Nanobody Recognition of a VOC Domain-Containing Protein: A Case Study in Substitutions

The target is a VOC domain-containing protein, and the binder is a nanobody (VHH).

Target sequence, numbered sequentially from its first residue: MITRSEQIFVNLPVKDLQASIAFFTKLGYEFNPKFTDENATQMIIGKNIFAMLLKEDFFQTFHKNELADTTKVREVLITISLKRREAVDELVDLALSIGAETAAEPQEYEYMYSRSFLDLDKHLWEILYFNEDAFE

Starting binder sequence, numbered the same way: QVQLQESGGGLVQAGGSLRLSCAASGSILSLYSFGWYRQAPGKQRELVAAINSEGIIYYANSVKGRFTISRDNAANTVYLQMNSLKPEDTAVYYCNVYPRIYGGGYESYWGQGTQVTVSS

A model of the two together, with the target as the first chain:
């Protein structure tokens, strides 16, 4: 029997840490000051859900591989869910208005609604609403 | 709690060499990494080199081939051998220690710095 995980911390390299902090603060995210310094910060996305934003040179101290060029390759998609359908539009519309880029077309099905954006470092965020009533 | 003490700074002629040491006191987990940073007057502090407990090493492009980082885990000490020094290397050099496992609420610790001055 495997032990179930308690938390997730997604480490993302960023070109300009202060710019990324400002961007995600405008989206309503908070940062843990205890785990924030000149190299990195802990973004609180939700209960037990975190993204660590790391300066690129600091990110490179954890491995020997080349840094992915998000203008040419896609390393990961990050999907987070919200409790309200309207919250998907509120978050994505705000992100686009403050410097995010469009990514995939919106997807709408009876059971789900999703939109996406590329953040300042072209990391792809998918914002999802599940319609729980449609799963019956 | 970790305390760090840098030593080995000083004045040196261009083309010369210096060896910096950073001794850690207190508990250092085997998962910790060591980094050397520098800050020149009027500039932001920049990462120069880092080494983790497994020997993964990073160098900034500006120092590759001239600087060598190494560590002695038994002594909780990291070294920076600086060769072929240039006036542009003039800065306060700081030692930093941080967890190798990053993501889950790490603490990092900084030394007070040691001055390196390279005269032309």
């Amino acid at each position: 029997m495997i032990t179930r995980s308690e938390q997730i911390f997604v480490n993302l390299p960023v070109k300009d840490l202060q710019a990324s902090i400002a961007f995600f603060t405008k989206l309503g995210y908070e940062f843990n000051p205890k785990f924030t310094d000149e190299n990195a910060t802990q973004m609180i996305i939700g209960k037990n859900i975190f993204a660590m934003l790391l300066k690129e040179d600091f990110f490179q101290t954890f491995h020997k591989n080349e840094l992915a060029d998000t203008t040419k390759v896609r390393e990961v998609l990050i999907t987070i869910s919200l409790k309200r359908r309207e919250a998907v539009d509120e978050l994505v519309d705000l992100a686009l208005s403050i410097g995010a880029e469009t990514a995939a077309e919106p997807q709408e099905y009876e059971y789900m609604y999703s939109r996406s954006f590329l953040d300042l470092d072209k990391h792809l965020w998918e914002i999802l609403y599940f319609n729980e009533d449609a799963f019956e | 709690q970790v305390q760090l003490q840098e030593s080995g700074g000083g004045l040196v002629q261009a083309g010369g060499s210096l060896r910096l040491s950073c001794a850690a006191s207190g508990s250092i987990l085997s998962l910790y990494s060591f980094g050397w940073y520098r800050q020149a007057p009027g500039k932001q502090r920049e990462l120069v080199a880092a080494i983790n407990s497994e020997g993964i090493i990073y160098y900034a492009n500006s120092v590759k081939g001239r600087f060598t980082i190494s560590r002695d885990n038994a002594a909780n000490t990291v070294y920076l051998q600086m060769n072929s020094l240039k006036p542009e290397d003039t800065a306060v050099y700081y030692c930093n220690v941080y967890p190798r496992i990053y993501g889950g609420g790490y603490e990092s610790y900084w030394g007070q710095g040691t001055q390196v001055t390279v005269s032309s």

Every structure, contact and verdict on binding given here was computed, not measured, so whether any of these designs really binds is unknown.

1. Y58L and Y106S, made together in the starting design, were expected to weaken binding severely. Y58, in CDR2, had lain against the target's D57, Q60 and T61, while Y106, in CDR3, had hydrogen-bonded to the target's D37. The modelled complex no longer settled into a reliable arrangement, so the contacts of L58 and S106 could not be read. Both substitutions removed an aromatic ring and a hydroxyl-bearing phenol, which probably cost the interface contact area, but the pair cannot be separated. The starting design remained the working design.

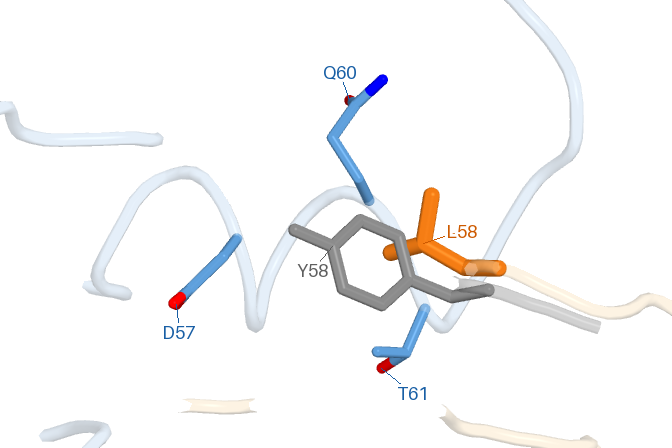
Close-up of Y58L, with the old side chain in gray, the new one in orange and the target's D57, Q60 and T61 in blue. Throughout, dashed lines are the polar contacts of just the one model drawn; only those that persist from model to model count as bonds in the text.

2. Our model estimated that G105S, in CDR3, left binding about where it was. The glycine had only grazed the target's F35, and the serine rested against that ring more fully. A small polar side chain probably gains little from an aromatic neighbor, which would fit the flat result. The substitution was not carried forward, and position 105 stayed glycine.

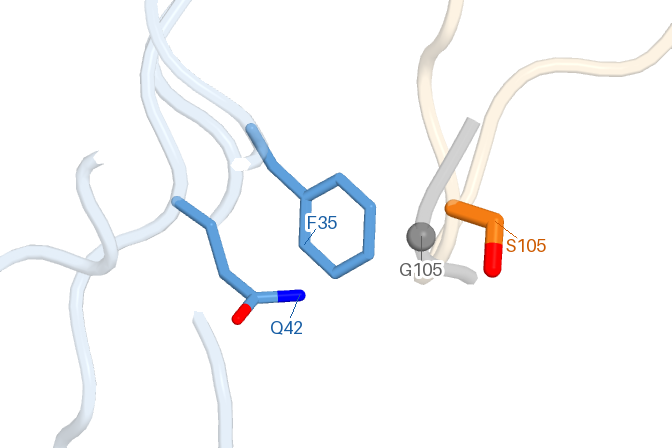
Close-up of G105S, with the target's F35 and Q42.

3. The thing to know about I101V and Y106F, both in CDR3, is that together they were predicted to strengthen the interaction with the target. I101 had made no steady contact, whereas V101 lay against the target's F35. Y106 gave up its hydrogen bond to D37, and F106 instead packed among M52, F58 and F62. Elsewhere, R100 gained a hydrogen bond to N11 and the backbone of G103 gained one to Q42, while Y37 lost its packing on N39 and W110 its packing on E38. A plausible reason is that a ring without a hydroxyl suits these greasy target side chains, though the model did not test either substitution alone. Both were carried forward into the new working design.

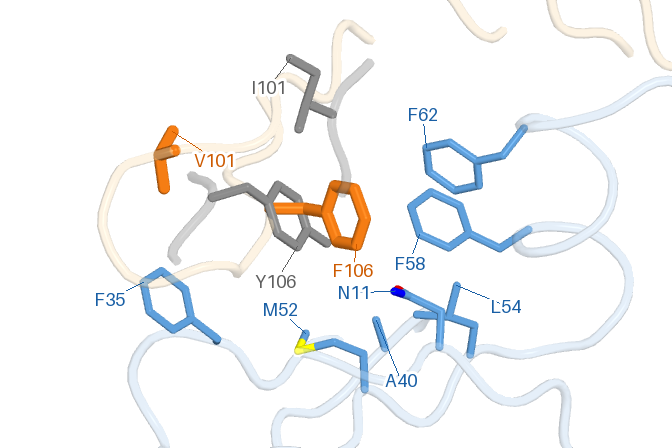
Close-up of Y106F and I101V, with the target residues around them, chiefly F35, M52, F58 and F62.

4. If the binder underwent Y98M and G103M, its complex with the target was predicted to form far less readily. In the working design, Y98 of CDR3 packed on the target's F58 and F62 and hydrogen-bonded to T61, and the backbone of G103 hydrogen-bonded to Q42. With both methionines in place, no dependable interface emerged. Methionine is greasy but has neither a ring nor a hydroxyl, so it could not have replaced all that Y98 offered. How much of the harm came from position 103 is unknown. The working design was unchanged.

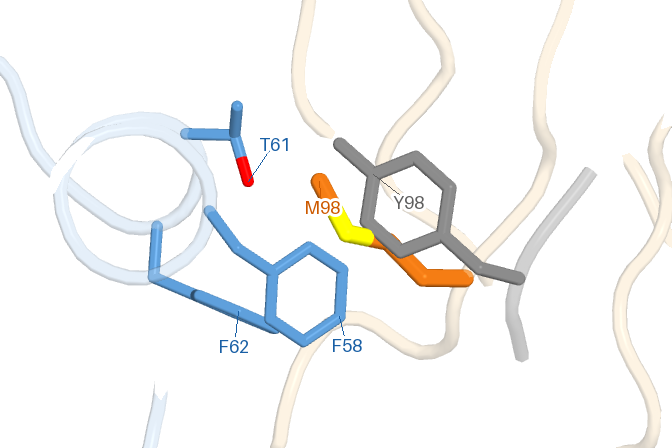
Close-up of Y98M, with the target's F58, T61 and F62.

5. Y58K and F106W were expected to weaken binding by a wide margin. Y58 still spanned the target's D57, Q60 and T61, and F106 sat among M52, F58 and F62. The model could not place the altered binder with confidence, so no new contacts can be described. Lysine could in principle have been drawn to the acidic D57, but it lacks the aromatic surface of tyrosine; tryptophan, for its part, is larger than phenylalanine. Either change might have been responsible, and neither was kept.

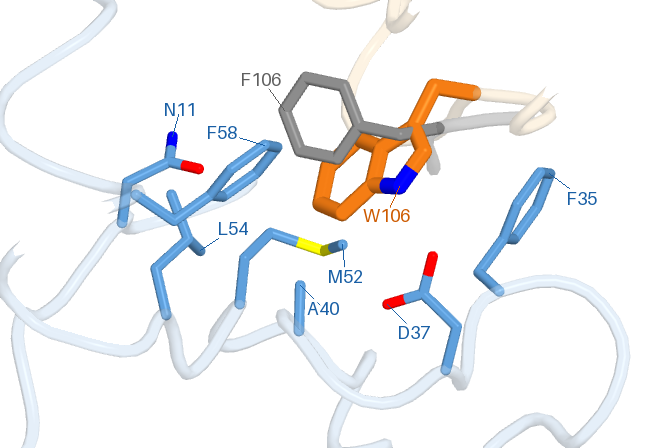
Close-up of F106W, with nearby target residues including F35, M52, L54 and F58.

6. Our model estimated that Y98F and G105P greatly diminished binding. Y98F is a narrow change: the ring that packed on F58 and F62 stays, and only the hydroxyl, the group that can hydrogen-bond to T61, is lost. G105 had merely brushed F35, Q42 and M52. The predicted complex was again too uncertain to show where the new side chains went. Loss of the hydroxyl is one likely contributor, but the proline was introduced at the same time and may have mattered as much. The working design kept Y98 and G105.

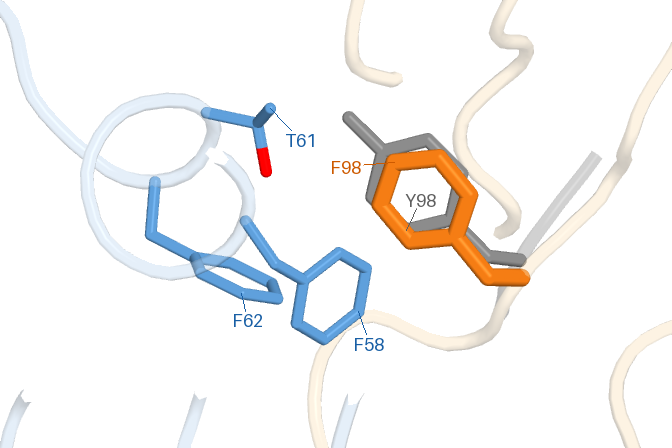
Close-up of Y98F, with the target's F58, T61 and F62.

7. The thing to know about N52S and Y98L is that the pair was predicted to weaken the interaction with the target drastically. N52, in CDR2, had made only slight contact with T61 and F62, while Y98 held its place against F58 and F62 with its hydrogen bond to T61. No trustworthy arrangement was found for the altered binder. Leucine keeps some greasy character but loses both ring and hydroxyl, a probable handicap at position 98, although N52S was not tested by itself. Neither substitution was carried forward.

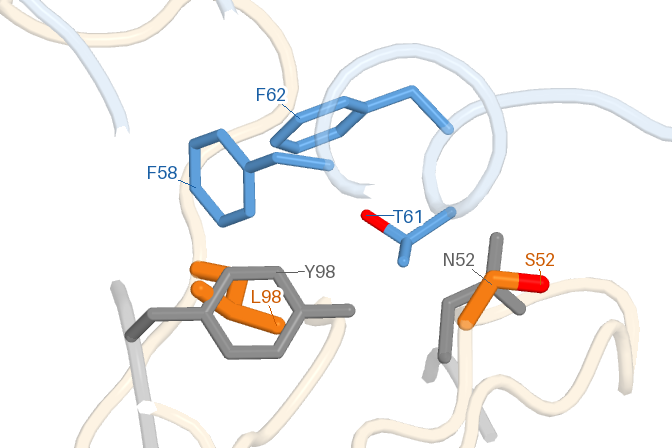
Close-up of Y98L and N52S, with the target's F58, T61 and F62.

8. If the binder underwent G105D and E107R, both in CDR3, its complex with the target was predicted to form less readily. D105 did gain contact with the target's F35. E107 had lightly touched the target's K34, and R107 found no steady partner. Around them, R100 lost its hydrogen bond to N11, V101 its packing on F35, and F106 its packing on F58. Replacing an acidic side chain with a basic one near a lysine probably did not help, but the two changes cannot be told apart. The working design stood.

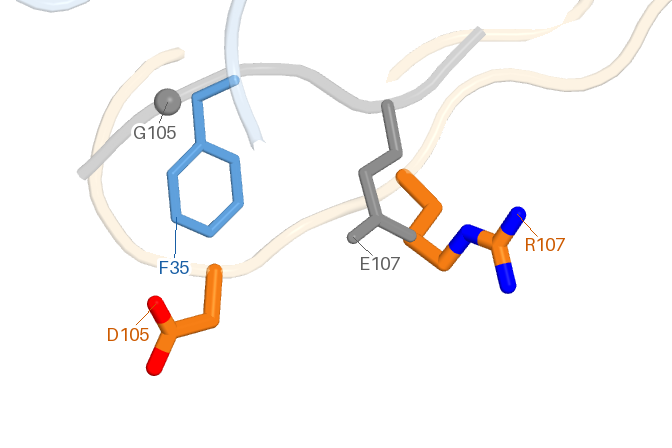
Close-up of G105D and E107R, with the old binder laid onto the new pose and the target's F35 shown.

9. G103V and F106W were expected to weaken binding severely. V103 kept the backbone hydrogen bond to the target's Q42 and added packing on F9. W106, however, lay against F35 rather than among M52, F58 and F62, and Y102 moved onto A40, F58 and F62. The hydrogen bond from R100 to N11 and the packing of V101 on F35 were both lost. The bulk of tryptophan may have been too much for the space that phenylalanine had filled, though the valine could also have disturbed the loop. Neither change was retained.

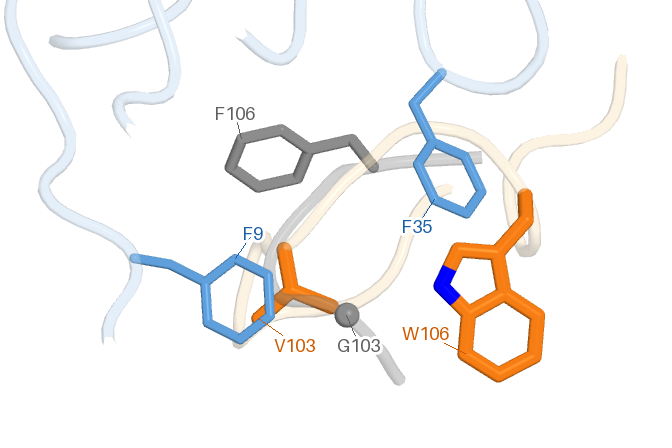
Close-up of F106W and G103V, with the old binder laid onto the new pose and the target's F9 and F35 shown.

10. Our model estimated that Y102F and G104K, neighbors but one in CDR3, diminished binding. Y102 had just skimmed the target's F35 and G104 had lightly touched F9, Q42 and M52; afterward F102 packed on M52 and K104 on F9. Y37 also regained its packing on N39. Against this, R100 lost its hydrogen bond to N11, V101 its packing on F35, and the backbone of G103 its hydrogen bond to Q42. The new contacts apparently did not repay those losses, and a charged lysine beside a phenylalanine is an unpromising match. The working design kept Y102 and G104.

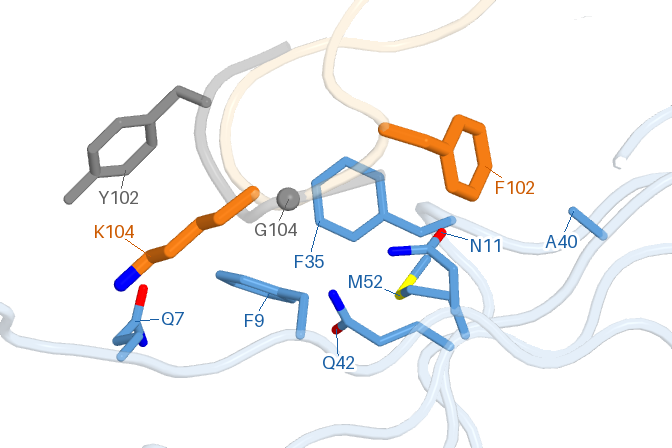
Close-up of G104K and Y102F, with nearby target residues including F9, F35, Q42 and M52.

11. The thing to know about L31S and Y102D is that together they were predicted to strengthen the interaction with the target. L31, in CDR1, had no steady contact with the target, and neither did S31. Y102 had only skimmed F35, and D102 did the same. Both substitutions made the binder more polar at places that contributed little direct contact, but the contacts do not explain the gain or show which change supplied it. Both were carried forward, giving a new working design.

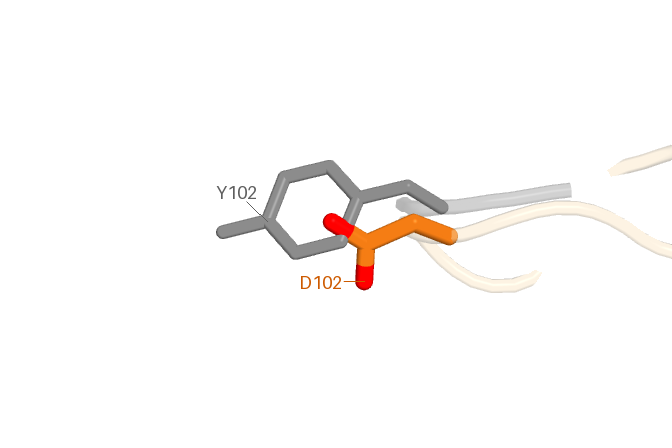
Close-up of Y102D, where no target residue lies close enough to be drawn.

12. If the binder underwent A50Y alone, its complex with the target was predicted to form far less readily. A50, in CDR2, had packed its small side chain on the target's T61. With tyrosine there, the model offered no reliable view of the interface. Because nothing else was altered, the predicted loss belongs to this substitution, and the likeliest reason is size: tyrosine is much bulkier than alanine. The working design kept A50.

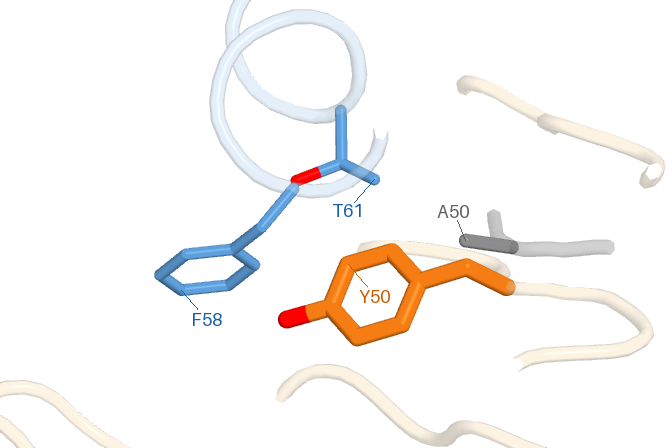
Close-up of A50Y, with the target's F58 and T61.

13. V101S and D102A, adjacent in CDR3, were expected to weaken binding. V101 had packed on the target's F35, whereas S101 only brushed F62. A102 took up packing on F62, where D102 had barely met F35. In the same model F106 lost its contact with F62, R100 its hydrogen bond to N11, and the backbone of G103 its hydrogen bond to Q42. Serine is smaller and more polar than valine, so it was probably a poorer partner for F35, but D102A may have shared in the effect. Both changes were dropped.

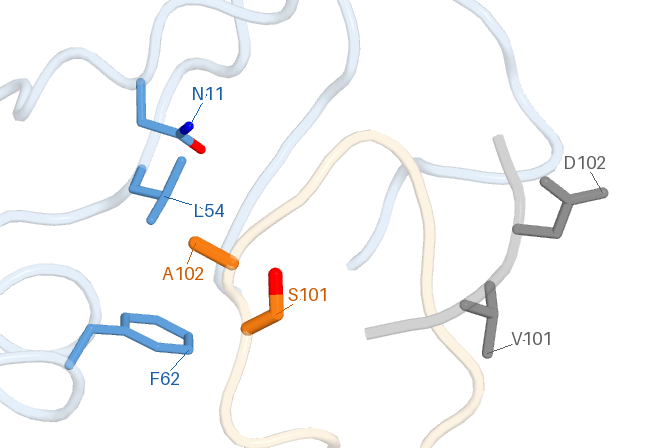
Close-up of D102A and V101S, with the old binder laid onto the new pose and the target's N11, L54 and F62 shown.

14. Our model estimated that G103S and G104R greatly diminished binding. The backbone of G103 had hydrogen-bonded to the target's Q42, and G104 had lightly touched F9, Q42 and M52. The altered loop could not be positioned with confidence. Arginine brings both bulk and charge to a spot bordered by F9 and M52, a probable burden, yet the serine beside it cannot be excluded as a cause. Both glycines stayed in the working design.

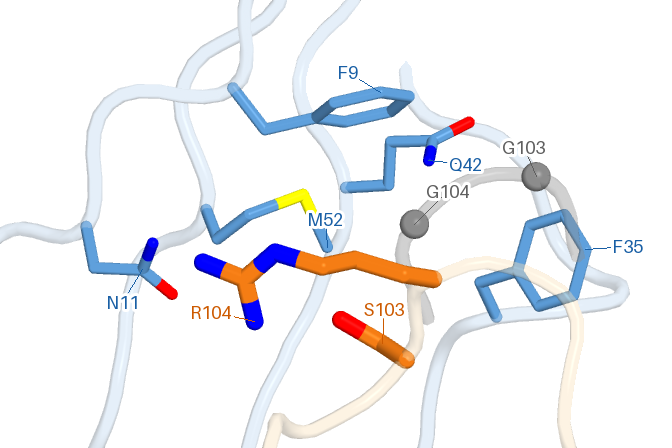
Close-up of G104R and G103S, with nearby target residues including F9, F35, Q42 and M52.

15. The thing to know about G103F, made alone, is that it was predicted to weaken the interaction with the target severely. F103 packed on the target's F9, but the backbone hydrogen bond to Q42 disappeared. So did the hydrogen bond from R100 to N11, the packing of V101 on F35 and that of F106 on M52. The large ring probably displaced the loop from its earlier position, trading several contacts for one. G103 was kept.

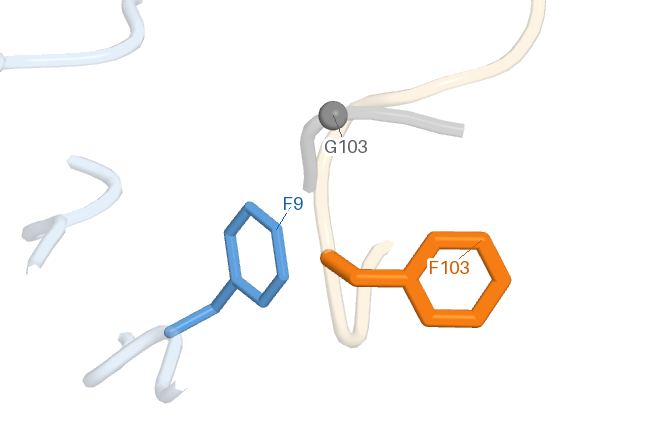
Close-up of G103F, with the old binder laid onto the new pose and the target's F9 shown.

16. If the binder underwent P99G alone, its complex with the target was predicted to form more readily. Neither P99 nor G99, in CDR3, made steady contact with the target. The one gain recorded was at F106, which added packing on L54. Any benefit from position 99 must therefore be indirect, and the contacts do not show how it arose. P99G was carried forward.

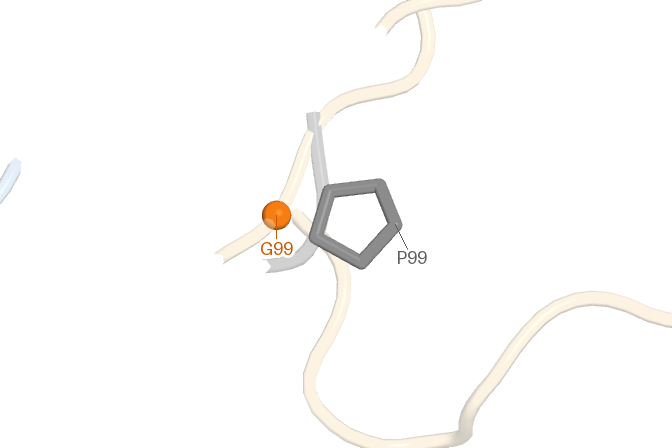
Close-up of P99G, where no target residue lies close enough to be drawn.

The last working design was also the best overall, and was predicted to bind far better than the starting design. It carries L31S, P99G, I101V, Y102D and Y106F.

Final binder sequence: QVQLQESGGGLVQAGGSLRLSCAASGSILSSYSFGWYRQAPGKQRELVAAINSEGIIYYANSVKGRFTISRDNAANTVYLQMNSLKPEDTAVYYCNVYGRVDGGGFESYWGQGTQVTVSS

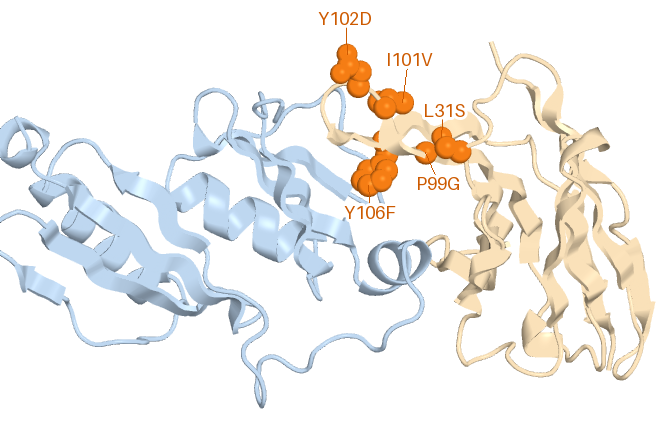
The whole final complex, with the target in pale blue, the binder in pale orange and the side chains that differ from the start as orange spheres.

For this target, the predictions favor a CDR3 that presents a greasy aromatic side chain to A40, M52, L54, F58 and F62. Phenylalanine at position 106 fills that role. Serine and tryptophan there accompanied large predicted losses, though always alongside another substitution.

Position 98 appears to want tyrosine, which combines a ring for F58 and F62 with a hydrogen bond to T61. Methionine, phenylalanine and leucine all fared far worse, again never alone. Tyrosine at 58 is favored on similar terms: it covers D57, Q60 and T61, and neither leucine nor lysine was an adequate stand-in within the pairs tried. Position 50 calls for a small side chain against T61, and here the evidence is cleaner, since A50Y was tested alone.

Position 103 is best left as glycine, its backbone hydrogen-bonded to Q42. Phenylalanine alone was strongly disfavored, and methionine, valine and serine did poorly in company. Lysine and arginine at 104 also belonged to losing pairs. At 101, valine suits F35 better than serine appears to, while R100 offers a hydrogen bond to N11 that vanished in several weaker designs.

Framework residues complete the modelled interface: R45 forms a salt bridge with E38, Y37 hydrogen-bonds to N39, L47 packs on D57 and W110 on E38. None of these was varied, so their importance is untested. Finally, new contacts did not guarantee a better prediction. Bulk or charge added to the glycine-rich part of CDR3 often gained a neighbor while established contacts were lost, and L31S, Y102D and P99G accompanied gains that direct contacts leave largely unexplained.